# Nanobody designs against a Microbacteriaceae mRNA interferase

Target, mRNA interferase from Microbacteriaceae: MRRGDVVAVRPDPAEPGEASKTRPCLVVSNDGANEAATTMGRGTITIVPVTTNVANARGEFQVLVSDGEALEAMGLTSTSKVQAEQVRTVSVERLAGIRGAAPGWVMQQVDHALRFHLSL

Starting nanobody, numbered sequentially along the chain: DVQLVESGGGLVQPGGSLRLSCAASGDPFDVGFNGWYRQAPGKQRELVATIFANGFKYYADSVKGRFTISRDNAKNTVYLQMNSLRPEDTAVYYCNALFRGNPSGGRVYWGQGTLVTVSS

Co-folded model of the target and the binder:
Amino acid sequence: MRRGDVVAVRPDPAEPGEASKTRPCLVVSNDGANEAATTMGRGTITIVPVTTNVANARGEFQVLVSDGEALEAMGLTSTSKVQAEQVRTVSVERLAGIRGAAPGWVMQQVDHALRFHLSL
Amino acid sequence: DVQLVESGGGLVQPGGSLRLSCAASGDPFDVGFNGWYRQAPGKQRELVATIFANGFKYYADSVKGRFTISRDNAKNTVYLQMNSLRPEDTAVYYCNALFRGNPSGGRVYWGQGTLVTVSS
């Protein structure tokens, strides 16, 4: 698992059928941290959520992905929004697989959004 | 291009066992097996098991303790050992893999599927 991978993450709270209900998230932690966390089986990684709810705020802390090739590479089926302001850690126990990987230009925009959000 | 071929499906009685194989071939640069999915008639495809490059594994709750995912890197093949099979396990089983093309991001490849029927 690498930085820029789009992973399936089980959401909270859990409902009936929760094992099949996952959300795409973009991995933003570094590769060394990701390897260590998954090797332990109980570690955490840092992600930003991806949503198809694109109906509002376009601020400098979110990245819209509408390019067909980028969506396909990321394992996304429709125009999506990467919510860098919602950066968070998740336990690797909630990971349910890799859906794809973001192109370099998407990751560059996500990097800018994270820096904006965190004042870096 | 990458081609994935599943095999090992068939008809089996409840309580029986099957071993599915997923072999990768073609001209891959960085092919990583992701996991096994299944689709019953009229239902959406669901994740069954995942294997990460470092050997970390995920199982859906419905198969945990009964199914085992494994990988043979020398043969470029992923396996799903299915024990204590139930009629509810009846589905077409698919494997997938992530190819990480530089700089285009990733692409997920799917096999054609292998049918598993569990019936008295």
């Amino acid at each position: 698992m690498r930085r820029g991978d789009v992973v399936a993450v089980r959401p909270d709270p859990a409902e009936p059928g929760e094992a099949s209900k996952t959300r795409p998230c973009l991995v933003v932690s570094n590769d060394g941290a990701n390897e260590a966390a998954t090797t332990m089986g109980r570690g955490t990684i840092t992600i930003v959520p991806v949503t198809t709810n694109v109906a509002n705020a376009r601020g400098e802390f979110q990245v819209l992905v509408s390019d067909g090739e980028a969506l396909e590479a990321m394992g996304l089926t429709s125009t999506s929004k990467v919510q860098a302001e919602q950066v968070r850690t998740v336990s690797v126990e909630r990971l349910a697989g890799i859906r794809g990987a973001a192109p370099g230009w998407v990751m560059q925009q996500v990097d800018h959004a994270l820096r904006f959000h965190l004042s870096l | 291009d990458v081609q994935l071929v599943e095999s090992g499906g068939g008809l089996v009685q409840p309580g029986g066992s099957l071993r599915l194989s997923c072999a990768a071939s073609g001209d891959p640069f960085d092919v990583g097996f992701n996991g096994w999915y299944r689709q019953a008639p009229g239902k959406q495809r669901e994740l069954v098991a995942t294997i990460f490059a470092n050997g970390f594994k995920y199982y859906a709750d419905s198969v945990k303790g009964r199914f085992t995912i494994s990988r043979d890197n020398a043969k470029n093949t992923v396996y799903l050992q299915m024990n204590s099979l139930r009629p509810e396990d009846t589905a077409v089983y698919y494997c997938n893999a992530l190819f990480r093309g530089n700089p285009s991001g990733g692409r997920v490849y799917w096999g054609q599927g292998t049918l598993v029927t569990v019936s008295s």

All structures and binding outcomes here come from computation, and none has been measured.

## 1. Gly106→Met

The binder's Gly106, in CDR3, forms a backbone-to-backbone hydrogen bond with target Ala101. The Gly106→Met mutant is predicted to bind far less avidly than the parent sequence. It has no reliable pose, perhaps because the loop needs glycine's flexibility or small size here. The starting sequence remains the parent.

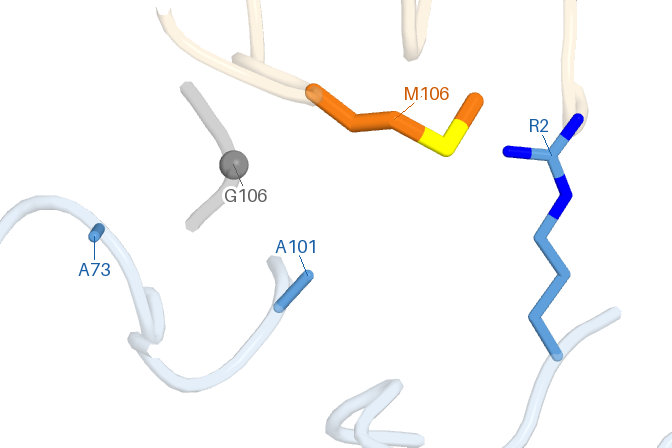
Gly106→Met overlaid on the parent's pose near target Arg2, Ala73 and Ala101, with the old side chain gray, the new one orange and target residues blue. The close-ups each come from a single predicted structure, whose polar contacts are dashed; the text goes by what most predictions agree on, which may be fewer bonds.

## 2. Arg100→Leu/Arg107→Tyr

In CDR3, Arg100 forms a salt bridge with target Asp5 and lies against target Arg2 despite their like charges, while Arg107 pairs with target Glu72. The substitutions leave the modelled hold on the target much looser. The binder cannot be placed with confidence. Neither new residue can form a salt bridge, but their separate costs are unknown.

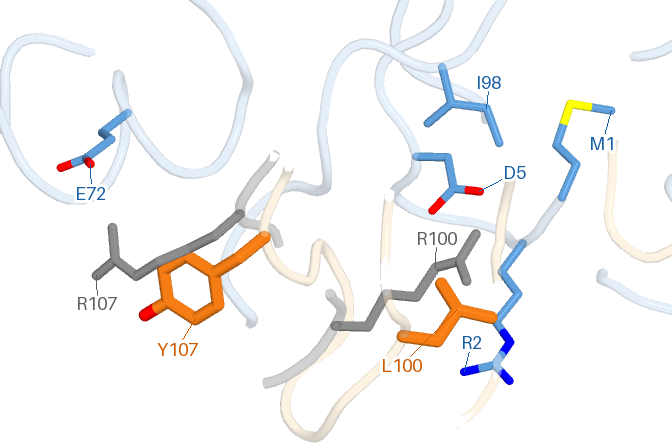
Arg100→Leu/Arg107→Tyr overlaid on the parent's pose near target Arg2, Asp5 and Glu72.

## 3. Phe56→Val/Arg107→Lys

Phe56, in CDR2, rests against target Gly41 and Val92, and Arg107 pairs with target Glu72. With these substitutions, the binder is expected to bind less strongly. Its pose is uncertain. Lysine keeps the positive charge while valine gives up the ring, which suggests lost packing, though either change could be responsible.

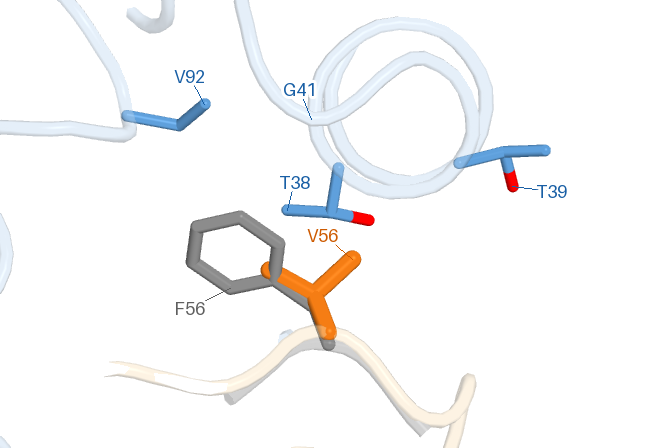
Phe56→Val near target Thr38, Thr39, Gly41 and Val92.

## 4. Phe56→Thr

This design alters only Phe56, the ring beside target Gly41 and Val92. The Phe56→Thr form is predicted to grip the target far less tightly. No dependable pose emerges. A target glycine leaves backbone exposed for a flat ring to cover, and threonine is probably too short and polar to do the same.

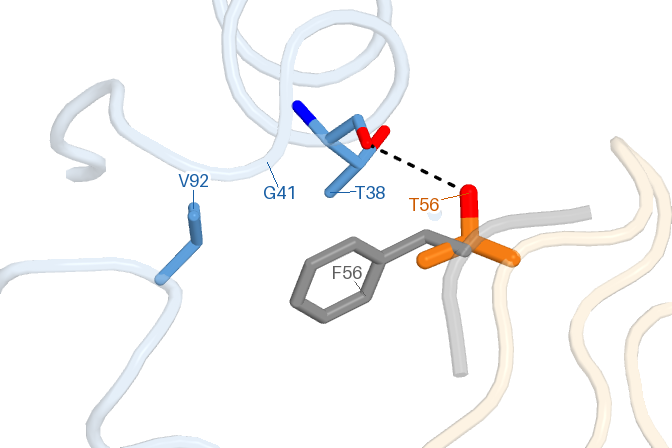
Phe56→Thr near target Thr38, Gly41 and Val92.

## 5. Arg100→Gln/Pro103→Ser

Arg100 contacts target Asp5 and Arg2, while the binder's Pro103, also in CDR3, only grazes target Pro103 and Gly104. The mutant should, by prediction, bind far less avidly than the parent sequence. Its placement is unresolved. Glutamine lacks the charge to pair with Asp5, and serine may loosen a loop that proline stiffens, so both are plausible causes.

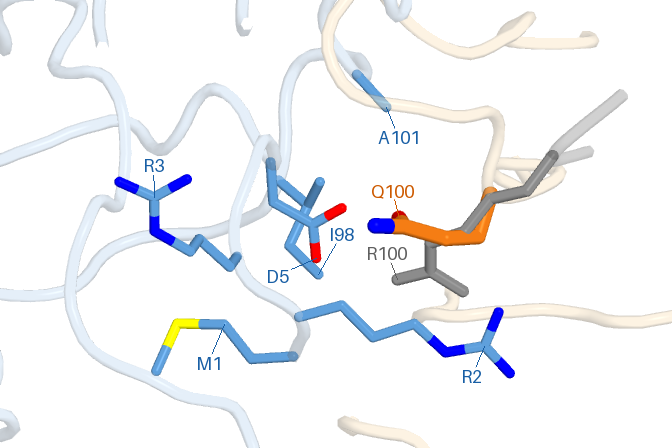
Arg100→Gln overlaid on the parent's pose near target Arg2, Asp5 and Ile98.

## 6. Tyr58→Gly/Leu98→Ser

Tyr58 in CDR2 lies against target Ala96, and Leu98 in CDR3 against target Gly100. The pair leaves the computed hold much looser, with no trustworthy pose. Both substitutions remove bulk that covers small residues in the target's strands, so lost packing is a likely cause.

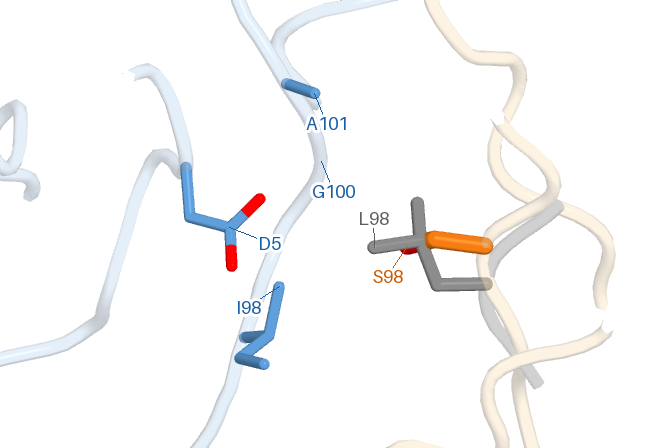
Leu98→Ser near target Asp5, Ile98, Gly100 and Ala101.

## 7. Phe99→Lys

Phe99, in CDR3, has no persistent contact with the target. With Phe99→Lys, the binder is predicted to bind more strongly. Lysine makes no lasting contact either, but the loop's interactions shift. Binder Ser104 now hydrogen-bonds to the backbone of target Gly104, and binder Gly105 pairs backbone to backbone with target Ala102. The bond from Gly106 to target Ala101 and the salt bridge from Arg107 to target Glu72 disappear.

The benefit appears indirect, possibly through a change in the loop's preferred shape. This design becomes the parent sequence.

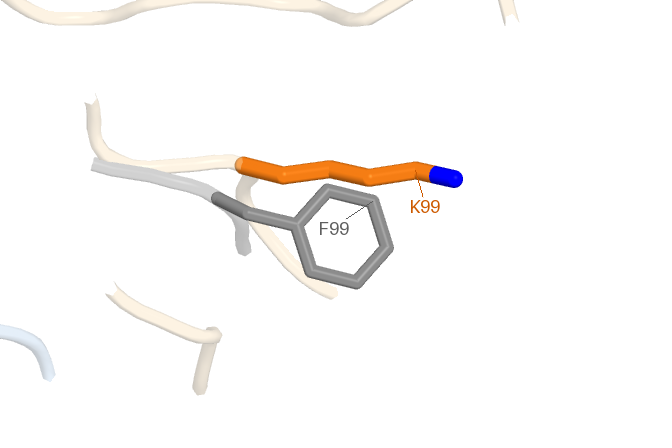
Phe99→Lys, with no target residue close enough to be drawn.

## 8. Phe56→Ile

In the new parent sequence, Phe56 lies against target Gly41. The Phe56→Ile form is modelled as gripping far less tightly. Isoleucine only brushes target Thr38 and Thr39. Hydrophobicity alone seems insufficient, and the ring's reach and flat shape probably matter.

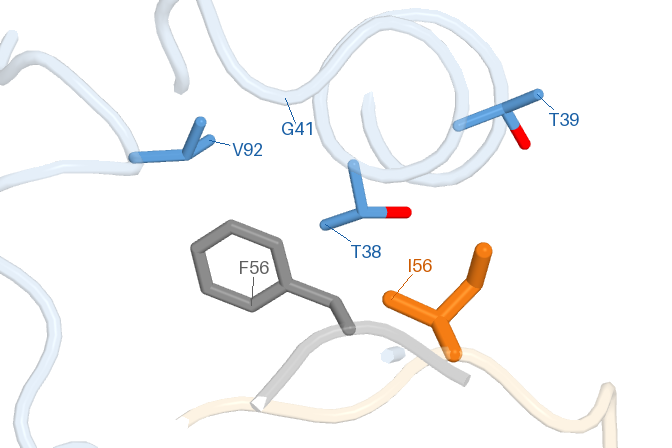
Phe56→Ile near target Thr38, Thr39, Gly41 and Val92.

## 9. Gly106→Trp

Gly106 now makes only glancing contact with target Ala73 and Ala101. The Gly106→Trp mutant is expected to bind far less avidly than the parent sequence. The model settles on no clear pose. As with methionine, a large side chain may prevent the loop from lying properly against the target.

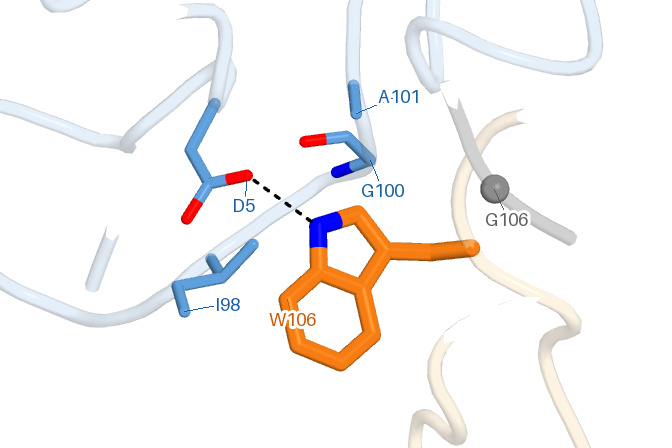
Gly106→Trp near target Asp5, Ile98, Gly100 and Ala101.

## 10. Gly105→Tyr

Gly105, in CDR3, holds the backbone hydrogen bond to target Ala102. Gly105→Tyr leaves the predicted hold much looser. Tyrosine hydrogen-bonds to target Asp67 and Trp105 and presses against target Glu69, Ala70, Ala73 and Pro103. However, the Ala102 bond is gone, as is the bond from binder Ser104 to target Gly104. The new side-chain contacts apparently cannot make up for the lost fit along the backbone.

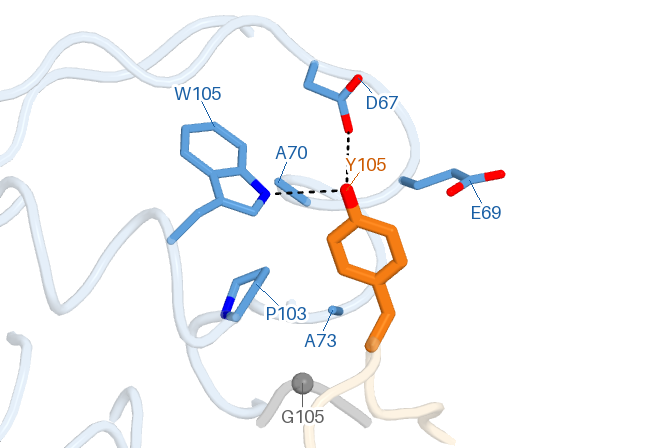
Gly105→Tyr, with the old binder overlaid on the new pose, near target Asp67, Glu69, Ala73 and Trp105.

## 11. Gly105→Ser

A small polar residue replaces Gly105, the backbone partner of target Ala102. So edited, the binder is computed to bind far less strongly. Its position on the target is uncertain. Since even serine is costly, the loop may need backbone angles that only glycine readily adopts.

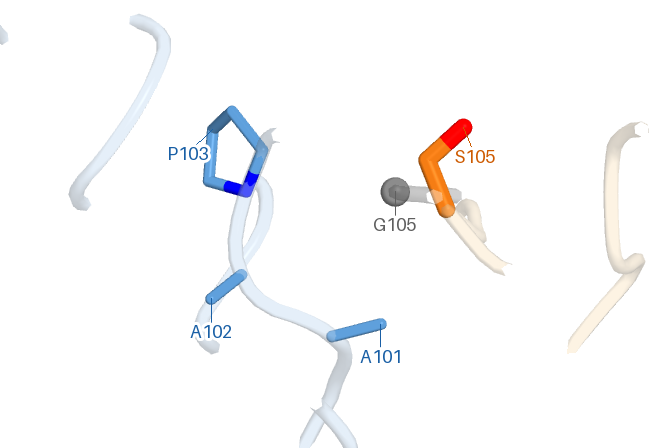
Gly105→Ser near target Ala101, Ala102 and Pro103.

## 12. Gly105→His

Histidine takes the place of Gly105, which bonds to target Ala102. The Gly105→His form is predicted to grip far less tightly. The ring meets target Pro103, but the bonds to target Ala102 and Gly104 are both lost. This echoes tyrosine and suggests that a side chain here disturbs the neighboring backbone.

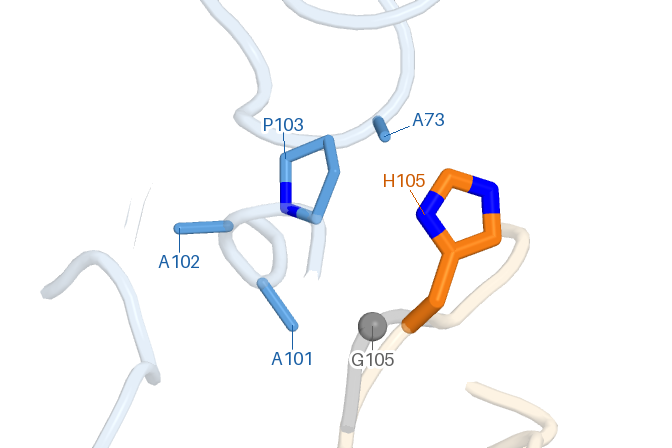
Gly105→His near target Ala73, Ala101, Ala102 and Pro103.

## 13. Phe56→Asp

An acidic residue replaces the Phe56 ring that covers target Gly41. In the model, the mutant should bind far less avidly than the parent sequence. No convincing pose is found. Aspartate is short and costly to strip of water, so it is probably a poor cover for this patch.

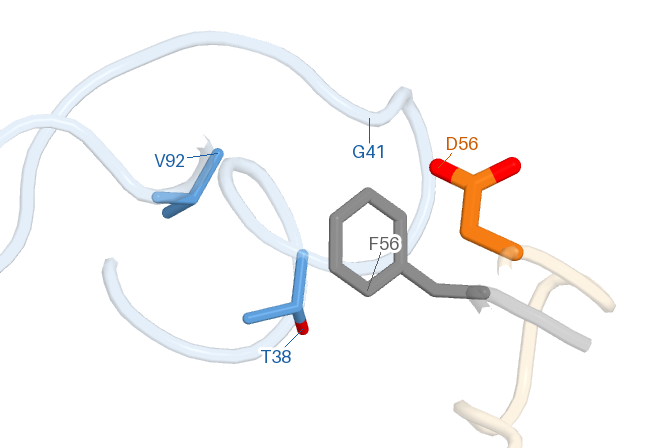
Phe56→Asp near target Thr38, Gly41 and Val92.

## 14. Leu98→Asn/Gly105→Arg

Leu98 lightly contacts target Asp5, Ile98 and Gly100, and Gly105 bonds to target Ala102. These substitutions leave the expected hold much looser, and the pose is unreliable. Given the single substitutions at Gly105, arginine could account for this by itself, so little is learned about asparagine.

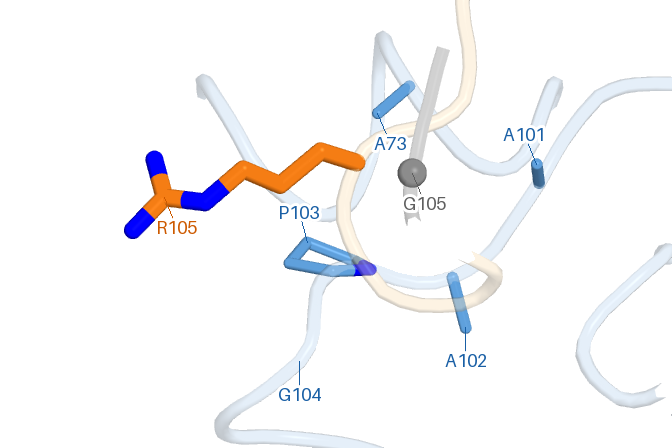
Gly105→Arg overlaid on the parent's pose near target Ala101, Ala102 and Pro103.

## 15. Phe33→Lys

Phe33, in CDR1, sits against target Ile98. With Phe33→Lys, the binder is predicted to bind far less strongly. It cannot be positioned reliably. A flexible, charged side chain is likely a poor partner for the nonpolar isoleucine, and the ring may also help shape CDR1.

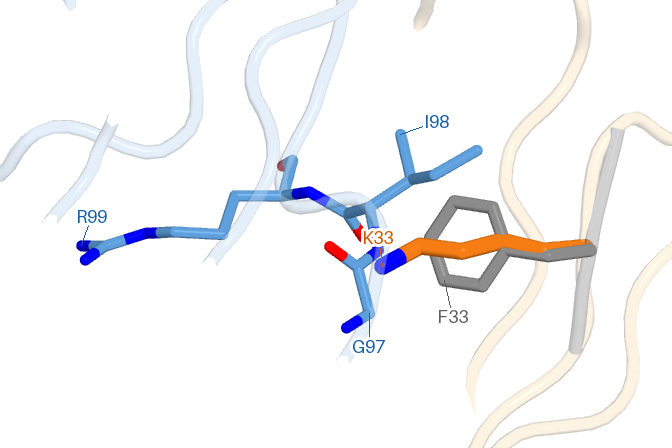
Phe33→Lys overlaid on the parent's pose near target Gly97, Ile98 and Arg99.

## 16. Gly106→Met

This substitution returns in the parent sequence carrying Lys99, where Gly106 just skims target Ala73 and Ala101. The Gly106→Met form is expected to grip less tightly. Methionine settles against target Gly100 and Ala101, and binder Leu98 gains contact with target Ile98, but Gly105 loses its bond to target Ala102. Added packing again seems to come at the expense of the loop's backbone fit.

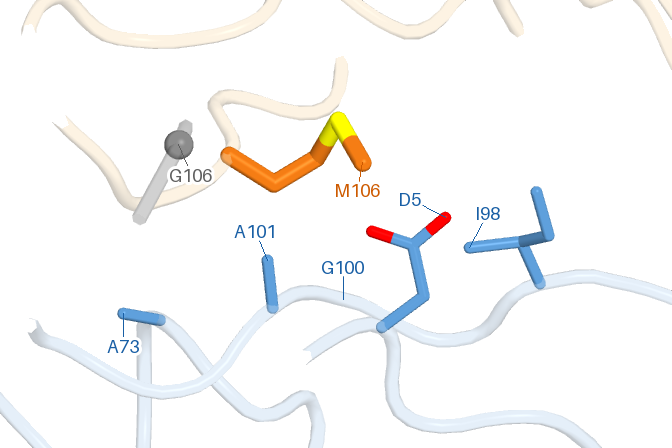
Gly106→Met near target Ala73, Ile98, Gly100 and Ala101.

## 17. Asn54→Gly

Asn54, in CDR2, hydrogen-bonds to target Thr38. The Asn54→Gly mutant is predicted to bind more avidly than the parent sequence. Glycine gives up that bond and only grazes target Thr38 and Thr39, so the contacts do not explain the gain. It may ease the CDR2 turn or relieve crowding against the target's helix. This design becomes the parent sequence.

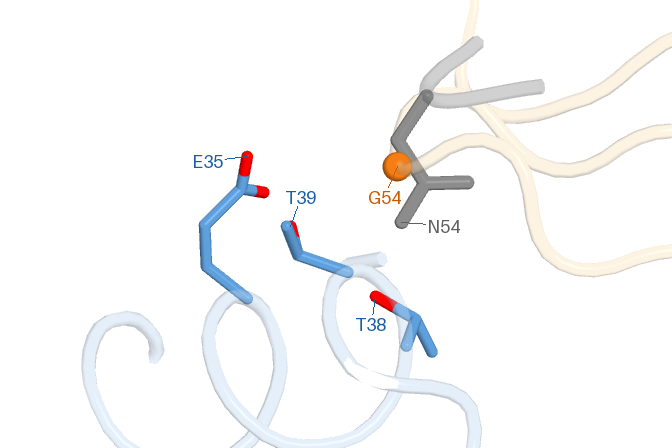
Asn54→Gly near target Glu35, Thr38 and Thr39.

## 18. Leu98→Ile/Ser104→Tyr

Leu98 is in slight contact with target Asp5, Ile98 and Gly100, and Ser104 hydrogen-bonds to the backbone of target Gly104. The pair leaves the modelled hold tighter. Binder Ile98 rests on target Gly100, while Tyr104 hydrogen-bonds to target Arg3 and lies against Arg3, Gly4, Gly104 and Met107. The backbone of binder Pro103 gains a hydrogen bond to target Arg2, and binder Phe52 loses contact with target Gly97.

Tyrosine offers both a broad ring and a polar tip, which plausibly suits this mixed surface, but neither substitution is tested alone. Both are carried into the parent sequence.

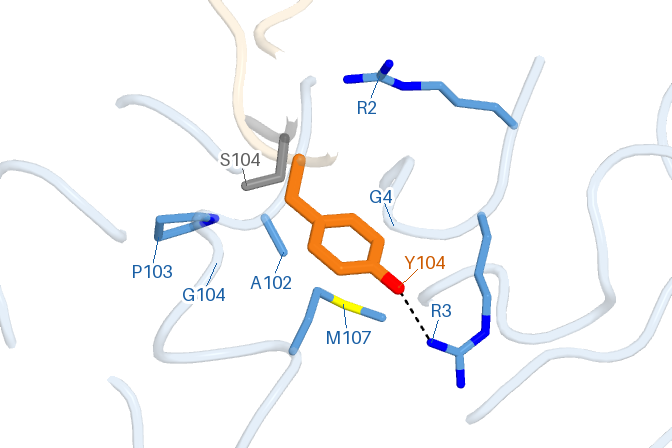
Ser104→Tyr near target Arg2, Arg3, Gly4, Gly104 and Met107.

## 19. Tyr58→Leu

Tyr58 now lies against target Arg10 and Ala96. With Tyr58→Leu, the binder is computed to bind less strongly. Leucine contacts target Leu95 instead. Binder Phe52 picks up target Met1 and Thr38, but binder Thr50 loses its hydrogen bond to the backbone of target Ala96. The ring probably helps keep CDR2 aligned with this strand, and the parent sequence keeps Tyr58.

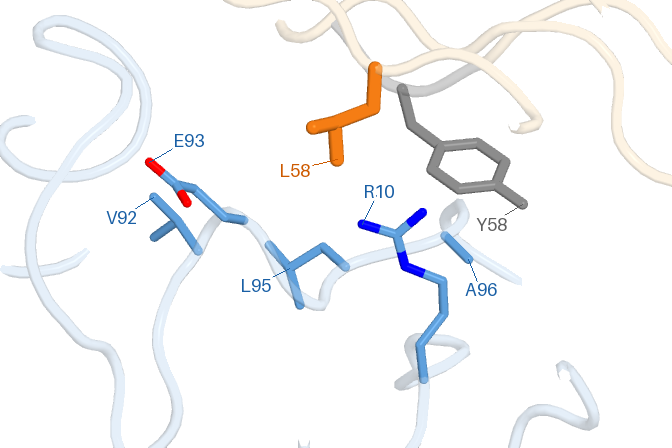
Tyr58→Leu near target Arg10, Leu95 and Ala96.

## The final design and what the target favors

The best design is design 18, which carries Asn54→Gly/Leu98→Ile/Phe99→Lys/Ser104→Tyr. It is predicted to bind far more strongly than the starting nanobody, and its interface is modelled with confidence.

Final sequence: DVQLVESGGGLVQPGGSLRLSCAASGDPFDVGFNGWYRQAPGKQRELVATIFAGGFKYYADSVKGRFTISRDNAKNTVYLQMNSLRPEDTAVYYCNAIKRGNPYGGRVYWGQGTLVTVSS

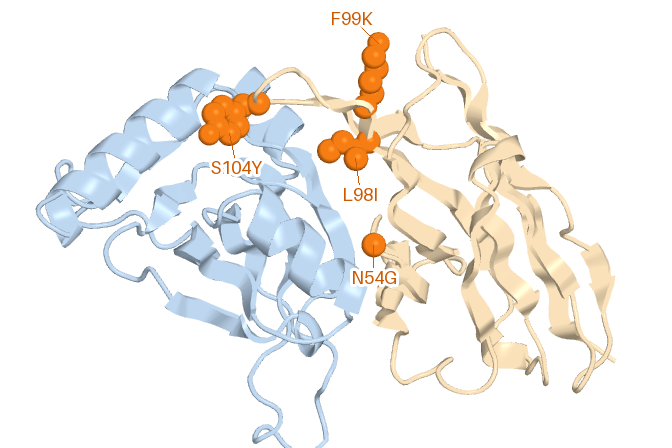
The final complex, with the target pale blue, the binder pale orange and side chains that differ from the start as orange spheres.

The predictions favor a binder that follows the target's surface from Leu95 to Ala102. Binder Asn34 and Thr50 hydrogen-bond to the backbone of target Ile98 and Ala96, while binder Leu47, Phe52 and Ile98 supply nonpolar cover. Aromatic rings are preferred at binder positions 33, 56 and 58. In the final model, Phe56 covers target Thr38, Gly41, Val92 and Glu93, and Tyr58 covers target Arg10 and Ala96.

In CDR3, Arg100 pairs with target Asp5 and appears worth keeping, although it is only ever replaced alongside another residue. The backbones of binder Gly101, Pro103 and Gly105 hydrogen-bond to target Arg2, and Gly105 also bonds to target Ala102. Tyrosine at 104, introduced with isoleucine at 98, fits the patch around target Arg3 and Met107. Glycine at 54 and lysine at 99 are favored too, probably for indirect reasons.

The predictions argue against smaller or charged replacements for the rings, and against side chains at Gly105 or Gly106, where even new contacts fail to offset the loss of the loop's backbone hydrogen bonds.